The starting design is a helical minibinder of 75 residues that rests its first two helices, and the loop between them, against ribosomal protein L27e from Parabasalia.

Target sequence: MSAQKTLIQPGRLVILLNGRHAGKKGIVLAVYNEPTEARKYPHCVVLGIEKAPKKLTKDMPQETLVKRTQVKCFLKTVNFNHVLLTRHVVKPDDDLFNKIKPDTVVASMQDAAEKKAQLEATAKVLRQKYLNNKLPWLFKPLQF

Starting binder sequence: DRRRRFRRIMRIFLALFEQDEADDEQLDQFYRMMAPYLDPDQREELRRRLEALRRDPEDEDAFEALKRFLEAASA

Predicted starting complex, target first:
């Protein structure tokens, strides 16, 4: 075993293995190594990509370009055995985390209306990251 | 059910391998996730086939052999 290894940590890019989002890519926002009353096992919160933006060609009409660059995301609490860790990490000081406040987004999960609002705002931030050619691995869905 | 989960994990990892994203830690994760569904002989074969890919990720024959093994084990 090497002295350095891939860890479940905020910013880690992951692939979900279970549920209706199996195969979807995401970012770990928070890690909980200690049990809670609601969950008696280690778990994390993942911000995932539900619908990734599609490839663009230079001949597409502007209206099509706008539609194809939309991003839809989701939040999911998963135990550690239900994610596949990747080598990709968004650094803690990345401006993504300045715009998407992980603690606020995670807290929003307690209220459906707040969660929906946070997901919509987060999707806009992710769309800008895509348009700026950031996080290319995250926005490339696995092809089956 | 167990068979459905086995096939789902298998398909995700095979897609990841085809996209050249799997590293040694992911091969180890894959082994650990699949091993509970396998008997000892199948576990040894899985280990051997993953080691072949670790040594040469571009070996198409080794990758096809892994796919065939996993499909047979999923039946």
């Amino acid at each position: 075993m090497s002295a350095q290894k891939t860890l479940i940590q905020p910013g880690r890019l992951v692939i979900l293995l279970n549920g209706r989002h199996a195969g979807k890519k995401g970012i770990v926002l928070a890690v909980y190594n200690e049990p809670t009353e609601a969950r008696k096992y280690p778990h994390c919160v993942v911000l995932g990509i539900e619908k990734a933006p599609k490839k663009l060609t230079k001949d597409m009409p502007q209206e099509t370009l706008v539609k194809r660059t939309q991003v839809k995301c989701f939040l999911k609490t998963v135990n550690f055995n239900h994610v596949l860790l990747t080598r990709h990490v968004v650094k803690p000081d990345d401006d993504l985390f300045n715009k998407i406040k992980p603690d606020t987004v995670v807290a929003s999960m307690q209220d459906a209306a707040e969660k929906k609002a946070q997901l919509e705002a987060t999707a806009k931030v992710l769309r800008q990251k895509y348009l700026n050619n950031k996080l290319p691995w995250l926005f490339k869905p696995l092809q089956f | 059910d167990r068979r459905r989960r086995f096939r789902r994990i298998m398909r995700i990892f095979l897609a990841l391998f085809e996209q050249d994203e799997a590293d040694d830690e992911q091969l180890d994760q894959f082994y650990r996730m699949m091993a509970p569904y396998l008997d000892p002989d199948q576990r040894e074969e899985l280990r051997r086939r993953l080691e072949a890919l670790r040594r040469d990720p571009e070996d198409e024959d080794a990758f096809e052999a892994l796919k065939r093994f996993l499909e047979a084990a999923s039946a």

On binder helix 1, Ile12 lies against target Leu17, Gly23 and Phe144, while Ala15, Leu16 and Gln19 meet target Phe144, Ile15 and Leu142, respectively. In the binder's loop, Glu21 forms a salt bridge with target Arg87. From helix 2, Gln26 and Gln29 hydrogen-bond to the backbone of target Leu85, and Met33 leans on target Leu17. All structures and changes in binding here are predictions, not measurements.

## Design 1: positions 29 and 33

The pair p.Gln29Ser + p.Met33Leu leaves predicted binding about the same and is not kept. Serine preserves the backbone hydrogen bond to target Leu85 but gives up target Leu84, which the new leucine picks up along with target Asn81. The two mutations may simply offset each other.

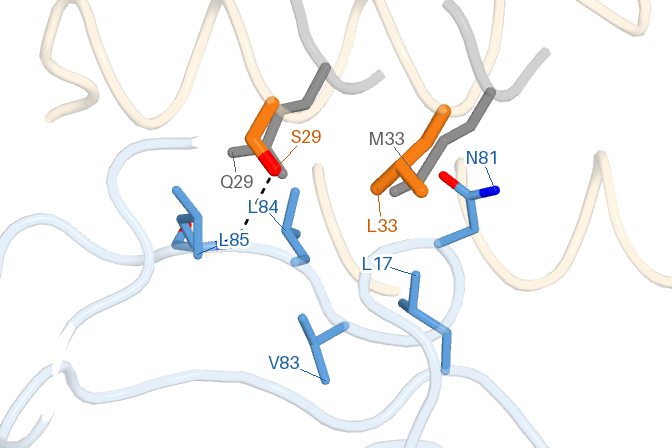
The mutations p.Gln29Ser + p.Met33Leu beside target Leu17, Asn81, Leu84 and Leu85, with old side chains gray, new ones orange and target residues blue. The close-ups each come from a single predicted structure, whose polar contacts are dashed; the text counts only contacts that most of the models share.

## Design 2: position 15

The mutation p.Ala15Leu is predicted to weaken binding. Alanine fits against target Phe144, and with leucine the binder cannot be placed reliably. The helix probably sits too close there to admit a larger side chain.

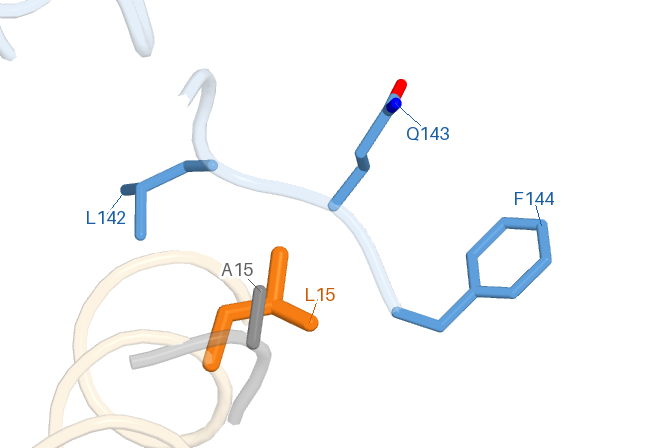
The p.Ala15Leu site with target Leu142, Gln143 and Phe144.

## Design 3: positions 12 and 29

Together, p.Ile12Ser + p.Gln29Tyr are expected to reduce affinity. No convincing pose emerges. Serine would strip hydrophobic cover from target Leu17 and Phe144, and tyrosine might crowd the target strand at Leu84 and Leu85, so either could be responsible.

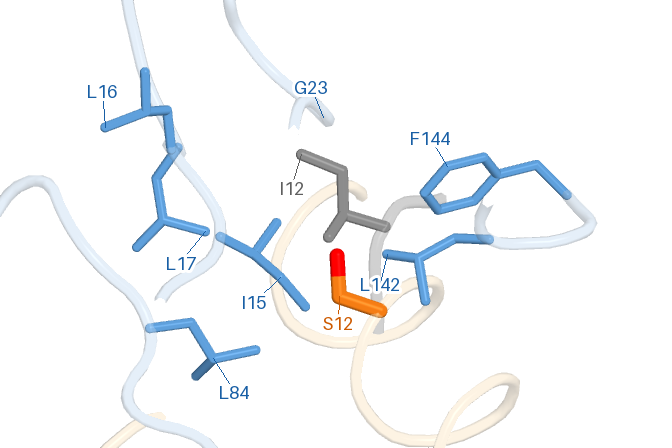
A view of p.Ile12Ser among target Ile15, Leu17, Gly23 and Phe144.

## Design 4: position 23

On its own, p.Asp23Ala is expected to enhance affinity, and this becomes the working design. The aspartate only grazes target Arg87, and alanine has no lasting contact. Elsewhere, binder Gln19 gains hydrogen bonds to target Lys25 and Trp137, while binder Glu21 loses some of its own. The benefit looks indirect, perhaps from the acidic loop settling differently with one charge fewer.

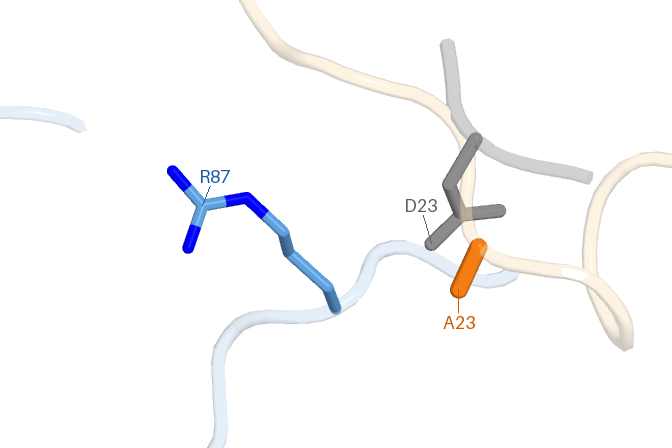
The loop mutation p.Asp23Ala and target Arg87.

## Design 5: position 32

The charge reversal p.Arg32Glu is predicted to strengthen binding and is carried forward. Arginine merely brushes target Gln4, and glutamate finds no steady partner, so direct contacts do not explain the gain. Helix 1 does adjust, bringing binder Arg8 and Ile9 against target Leu17.

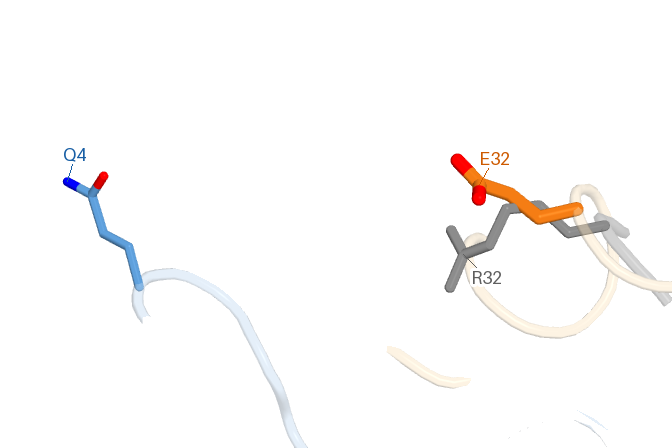
The p.Arg32Glu site beside target Gln4.

## Design 6: position 26

With p.Gln26Met, the binder scores level with the working design, which stays as it is. By now Gln26 only skims the target. Methionine reaches target Leu84, but binder Arg8 and Ile9 come off target Leu17, which may cancel the added packing.

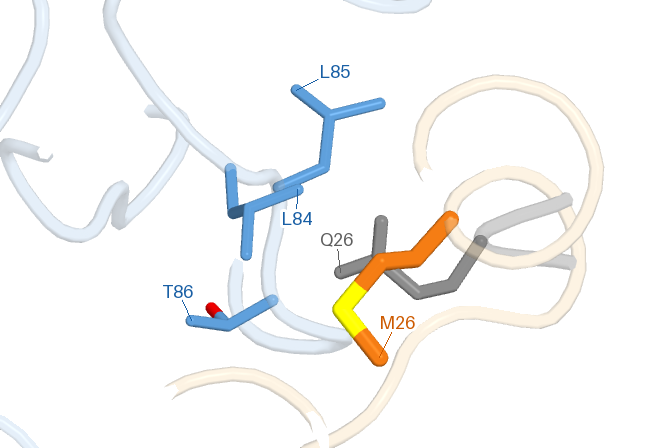
A view of p.Gln26Met with target Leu84, Leu85 and Thr86.

## Design 7: positions 23 and 29

The combination p.Ala23Asp + p.Gln29Ser is expected to hurt badly. Restoring aspartate undoes an earlier gain and removes alanine's present contact with target Thr86. Serine trades glutamine's backbone hydrogen bonds to target Val83 and Leu85 for a bond to target Gln4. The reversion is a natural suspect, though the serine may share the cost.

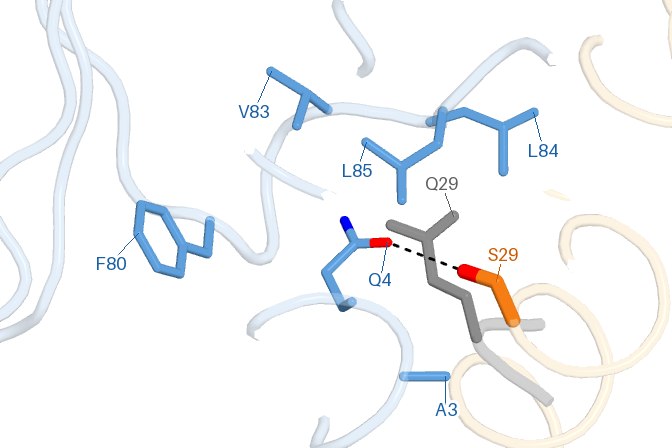
The p.Gln29Ser site with target Gln4, Val83, Leu84 and Leu85.

## Design 8: positions 13 and 26

The variant p.Phe13Trp + p.Gln26His is inferior by the score. Tryptophan, for all its bulk, makes the same glancing contact with target Leu84 as phenylalanine, and histidine loses glutamine's faint hold on that strand. Binder Ile9 also leaves target Leu17, but these small shifts offer no clear cause.

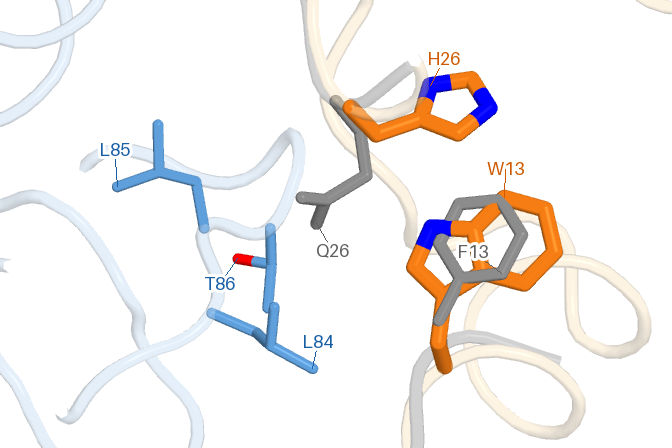
The mutations p.Phe13Trp + p.Gln26His near target Leu84, Leu85 and Thr86.

## Design 9: positions 25 and 29

Predicted affinity hardly moves with p.Glu25Gln + p.Gln29Gly, and neither is kept. Binder residue 25 rests on target Leu7 with or without its charge. Glycine forfeits the backbone hydrogen bonds to target Val83 and Leu85, but binder Ala23 and Gln26 now contact that leucine and may compensate. Well connected as it looks, binder Gln29 appears replaceable.

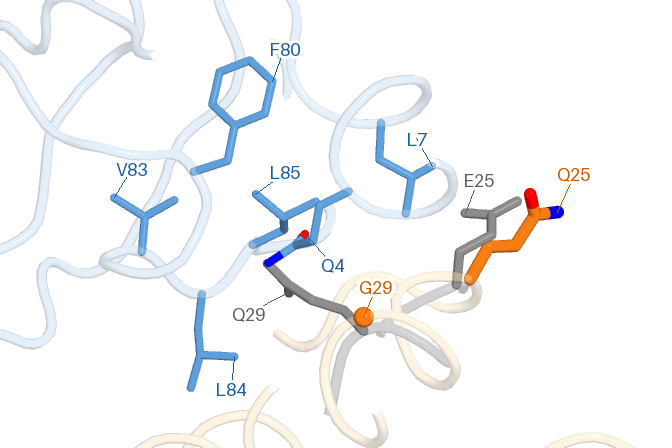
A view of p.Glu25Gln + p.Gln29Gly with target Gln4, Leu7, Val83 and Leu85.

## Design 10: positions 9, 26, 33 and 66

The set p.Ile9Arg + p.Gln26Met + p.Met33Leu + p.Leu66Val scores above the working design and replaces it. Binder Met26 takes up the packing against target Leu84 that residue 33 relinquishes, while Leu33 stays on target Leu17 and Asn81. Binder Arg9 sits more loosely than isoleucine, and Val66, on helix 4, has no steady contact. The gain cannot be assigned to any one mutation.

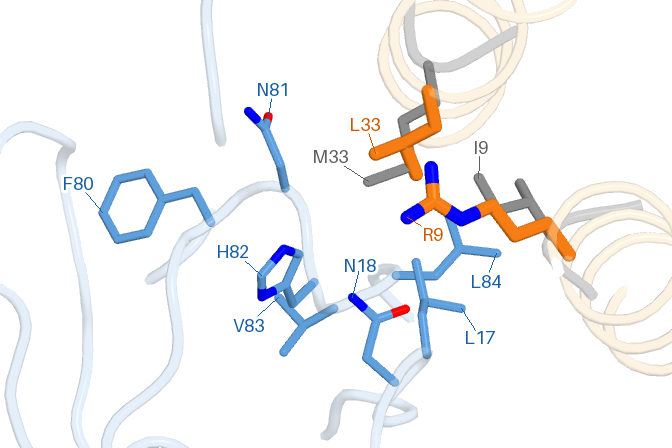
The mutations p.Ile9Arg + p.Met33Leu beside target Leu17, Asn18, Asn81 and Leu84.

## Design 11: positions 18 and 21

Adding p.Glu18Arg + p.Glu21His is expected to help, and both join the working design. Neither new residue holds the target, and binder Glu21's salt bridge, by now with target Lys25, disappears. Helix 1, however, gains packing against target Gly23, Thr86 and Phe144. Better seating of that helix may outweigh the lost charge pair.

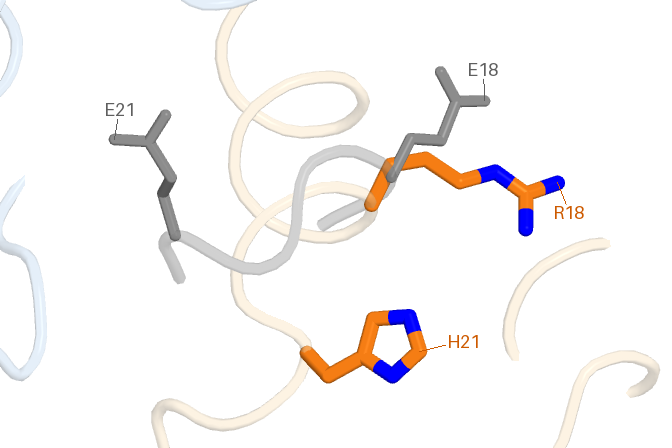
The mutations p.Glu18Arg + p.Glu21His, with the old binder laid onto the new pose and no target residue near enough to draw.

## Design 12: positions 19, 21, 22 and 25

Taken together, p.Gln19Glu + p.His21Pro + p.Ala22Gly + p.Glu25Val make no appreciable difference to predicted binding and are set aside. Binder Gln19's network with target Lys25, Trp137 and Lys140 through Leu142 shrinks to a salt bridge with target Lys25. Valine keeps target Leu7 and adds target Leu85, possibly balancing the loss. The two loop positions have little contact to lose.

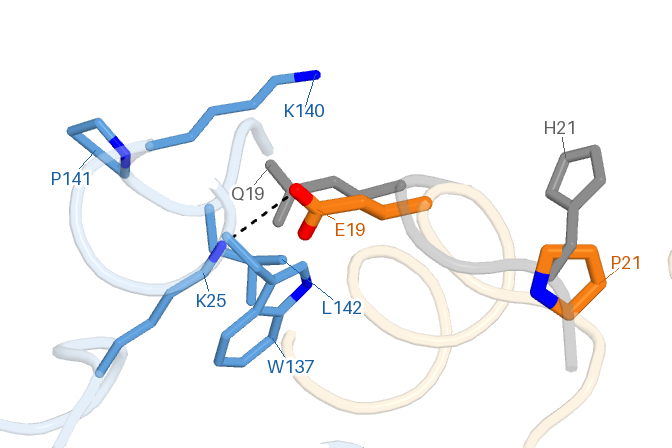
A view of p.Gln19Glu + p.His21Pro with target Lys25, Trp137, Lys140, Pro141 and Leu142.

## Design 13: positions 12 and 25

The pair p.Ile12Tyr + p.Glu25Met scores below the working design. Methionine lies on target Leu7 just as glutamate does. Tyrosine exchanges target Ile15 for target Ala22, and binder Gln19 loses its hydrogen bonds to target Lys25 and Pro141. A plausible reading is that the ring is too large and nudges helix 1 aside.

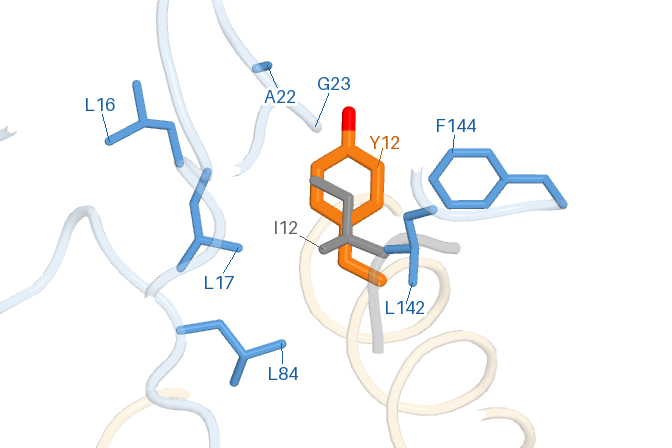
The p.Ile12Tyr site among target Leu17, Ala22, Gly23 and Phe144.

## Design 14: position 9

The reversion p.Arg9Ile is neutral by the score, so arginine stays. Isoleucine regains target Leu17, and binder Arg5 and Arg8 form hydrogen bonds to target Asn18. These extra contacts bring no predicted advantage, and the tie suggests that arginine alone does not account for the gain in design 10.

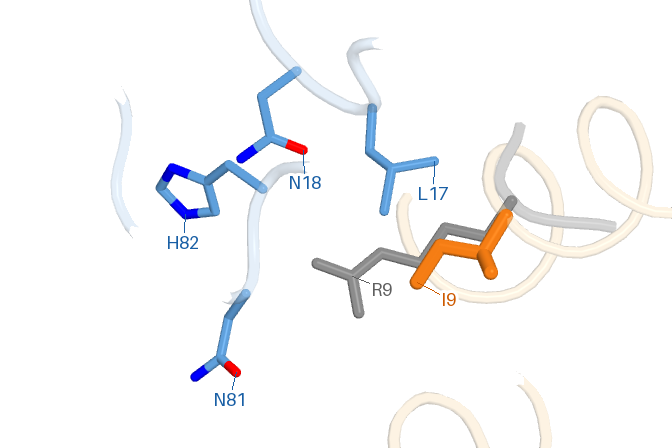
A view of p.Arg9Ile with target Leu17, Asn18, Asn81 and His82.

## Design 15: position 12

The single mutation p.Ile12Arg is predicted to weaken binding severely. Isoleucine nestles among target Ile15, Leu17, Gly23 and Phe144, whereas the arginine variant has no dependable pose. Burying a long, charged side chain in this nonpolar patch would cost both fit and hydration, which likely explains the drop.

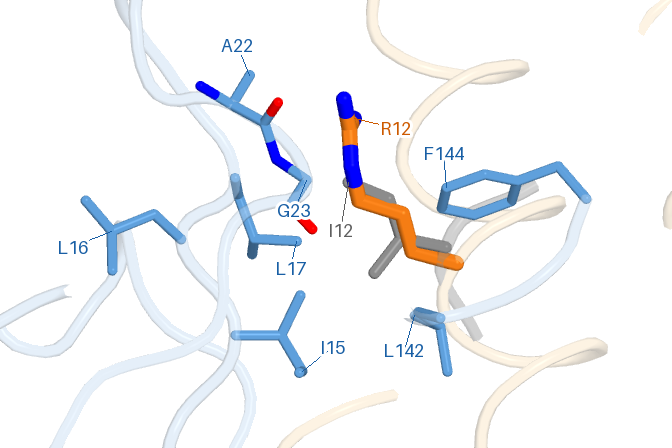
The p.Ile12Arg site with target Ile15, Leu17, Gly23 and Phe144.

## Design 16: positions 12, 19, 20 and 25

The set p.Ile12Asn + p.Gln19Tyr + p.Asp20Asn + p.Glu25Arg is expected to reduce affinity sharply. The pose is too uncertain to read new contacts. A polar group at binder position 12 is suspect, but the set also replaces Gln19, removes the charge that pairs Asp20 with target Arg87, and reverses the charge beside target Leu7.

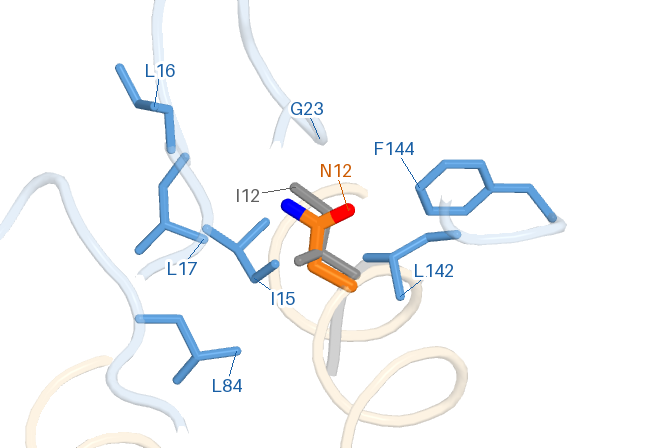
The p.Ile12Asn site, with the variant laid onto the earlier pose, among target Ile15, Leu17, Gly23 and Phe144.

## Design 17: positions 1 and 29

With p.Asp1Ser + p.Gln29Ser, the binder is far superior by the score and becomes the working design. Binder residue 1 has no steady contact in either form. Ser29 hydrogen-bonds to both target Gln4 and the backbone of target Leu85, and binder Asp20 and Ala22 gain backbone hydrogen bonds to target Arg87.

In designs 1 and 7, which show no gain, the same serine reaches only one or the other of those partners. Its value may therefore depend on the surrounding sequence, and a contribution from p.Asp1Ser cannot be excluded.

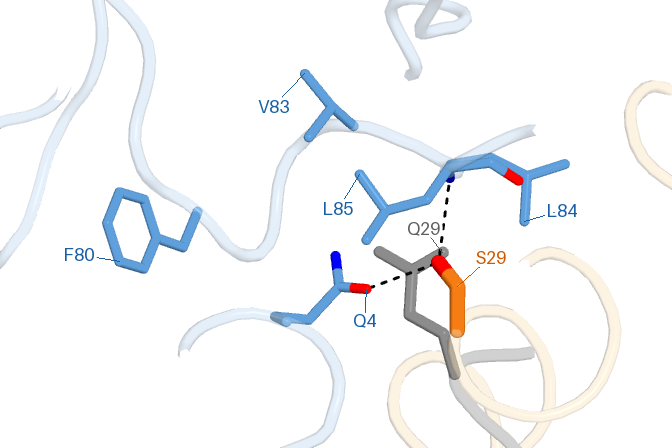
A view of p.Gln29Ser beside target Gln4, Val83, Leu84 and Leu85.

## Design 18: positions 9, 19, 29 and 32

Combining p.Arg9Leu + p.Gln19His + p.Ser29Ala + p.Glu32Asp is expected to hurt greatly. Each mutation removes hydrogen bonds: leucine to target Asn81, histidine to target Lys25, Lys140 and Pro141, and alanine to target Gln4 and Leu85. Binder Glu32 now grips target Ser2 through Gln4, a stretch the shorter aspartate scarcely reaches. The losses probably add up, although their shares are unknown.

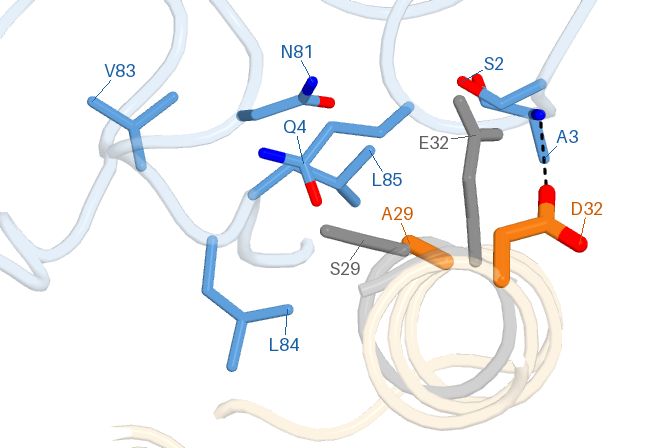
The mutations p.Ser29Ala + p.Glu32Asp with target Ser2, Ala3, Gln4 and Leu85.

## What the target wants

Design 17 is the best overall, with predicted binding far stronger than at the start. It carries p.Asp1Ser + p.Ile9Arg + p.Glu18Arg + p.Glu21His + p.Asp23Ala + p.Gln26Met + p.Gln29Ser + p.Arg32Glu + p.Met33Leu + p.Leu66Val, and its interface is modelled with confidence.

Final binder sequence: SRRRRFRRRMRIFLALFRQDHAADEMLDSFYELMAPYLDPDQREELRRRLEALRRDPEDEDAFEAVKRFLEAASA

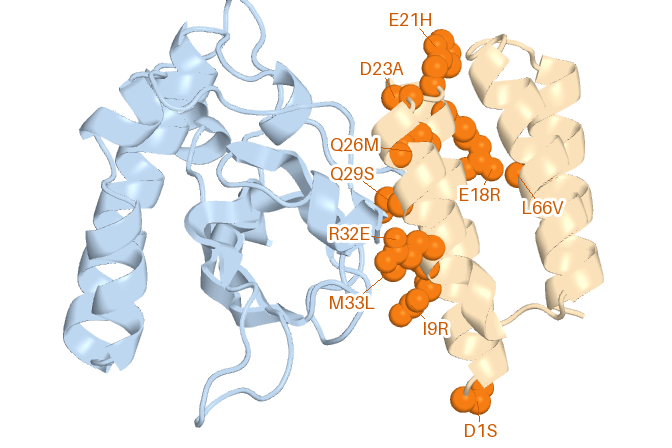
The whole final complex, with the target pale blue, the binder pale orange and side chains that differ from the start as orange spheres.

The predictions favor a snug nonpolar center, with binder Ile12 among target Ile15, Leu17, Gly23 and Phe144, and a small Ala15 against target Leu142 and Phe144. Binder Leu16, Phe30 and Leu33 extend this hydrophobic surface over target Leu84.

Around that center, they favor polar side chains of suitable reach. Binder Gln19 bonds to target Lys25 and the target's C-terminal backbone, Asp20 pairs with target Arg87, Ser29 links target Gln4 and Leu85, and Glu32 holds the target's N terminus. Alanine over aspartate at binder position 23 and glutamate over arginine at 32 are the only gains shown singly. Binder positions 9, 25 and 26 appear more forgiving.

The predictions argue against arginine at binder position 12, leucine at 15, and giving up several peripheral hydrogen bonds at once. Polar or aromatic replacements for Ile12 also look unfavorable, though they appear only alongside other mutations.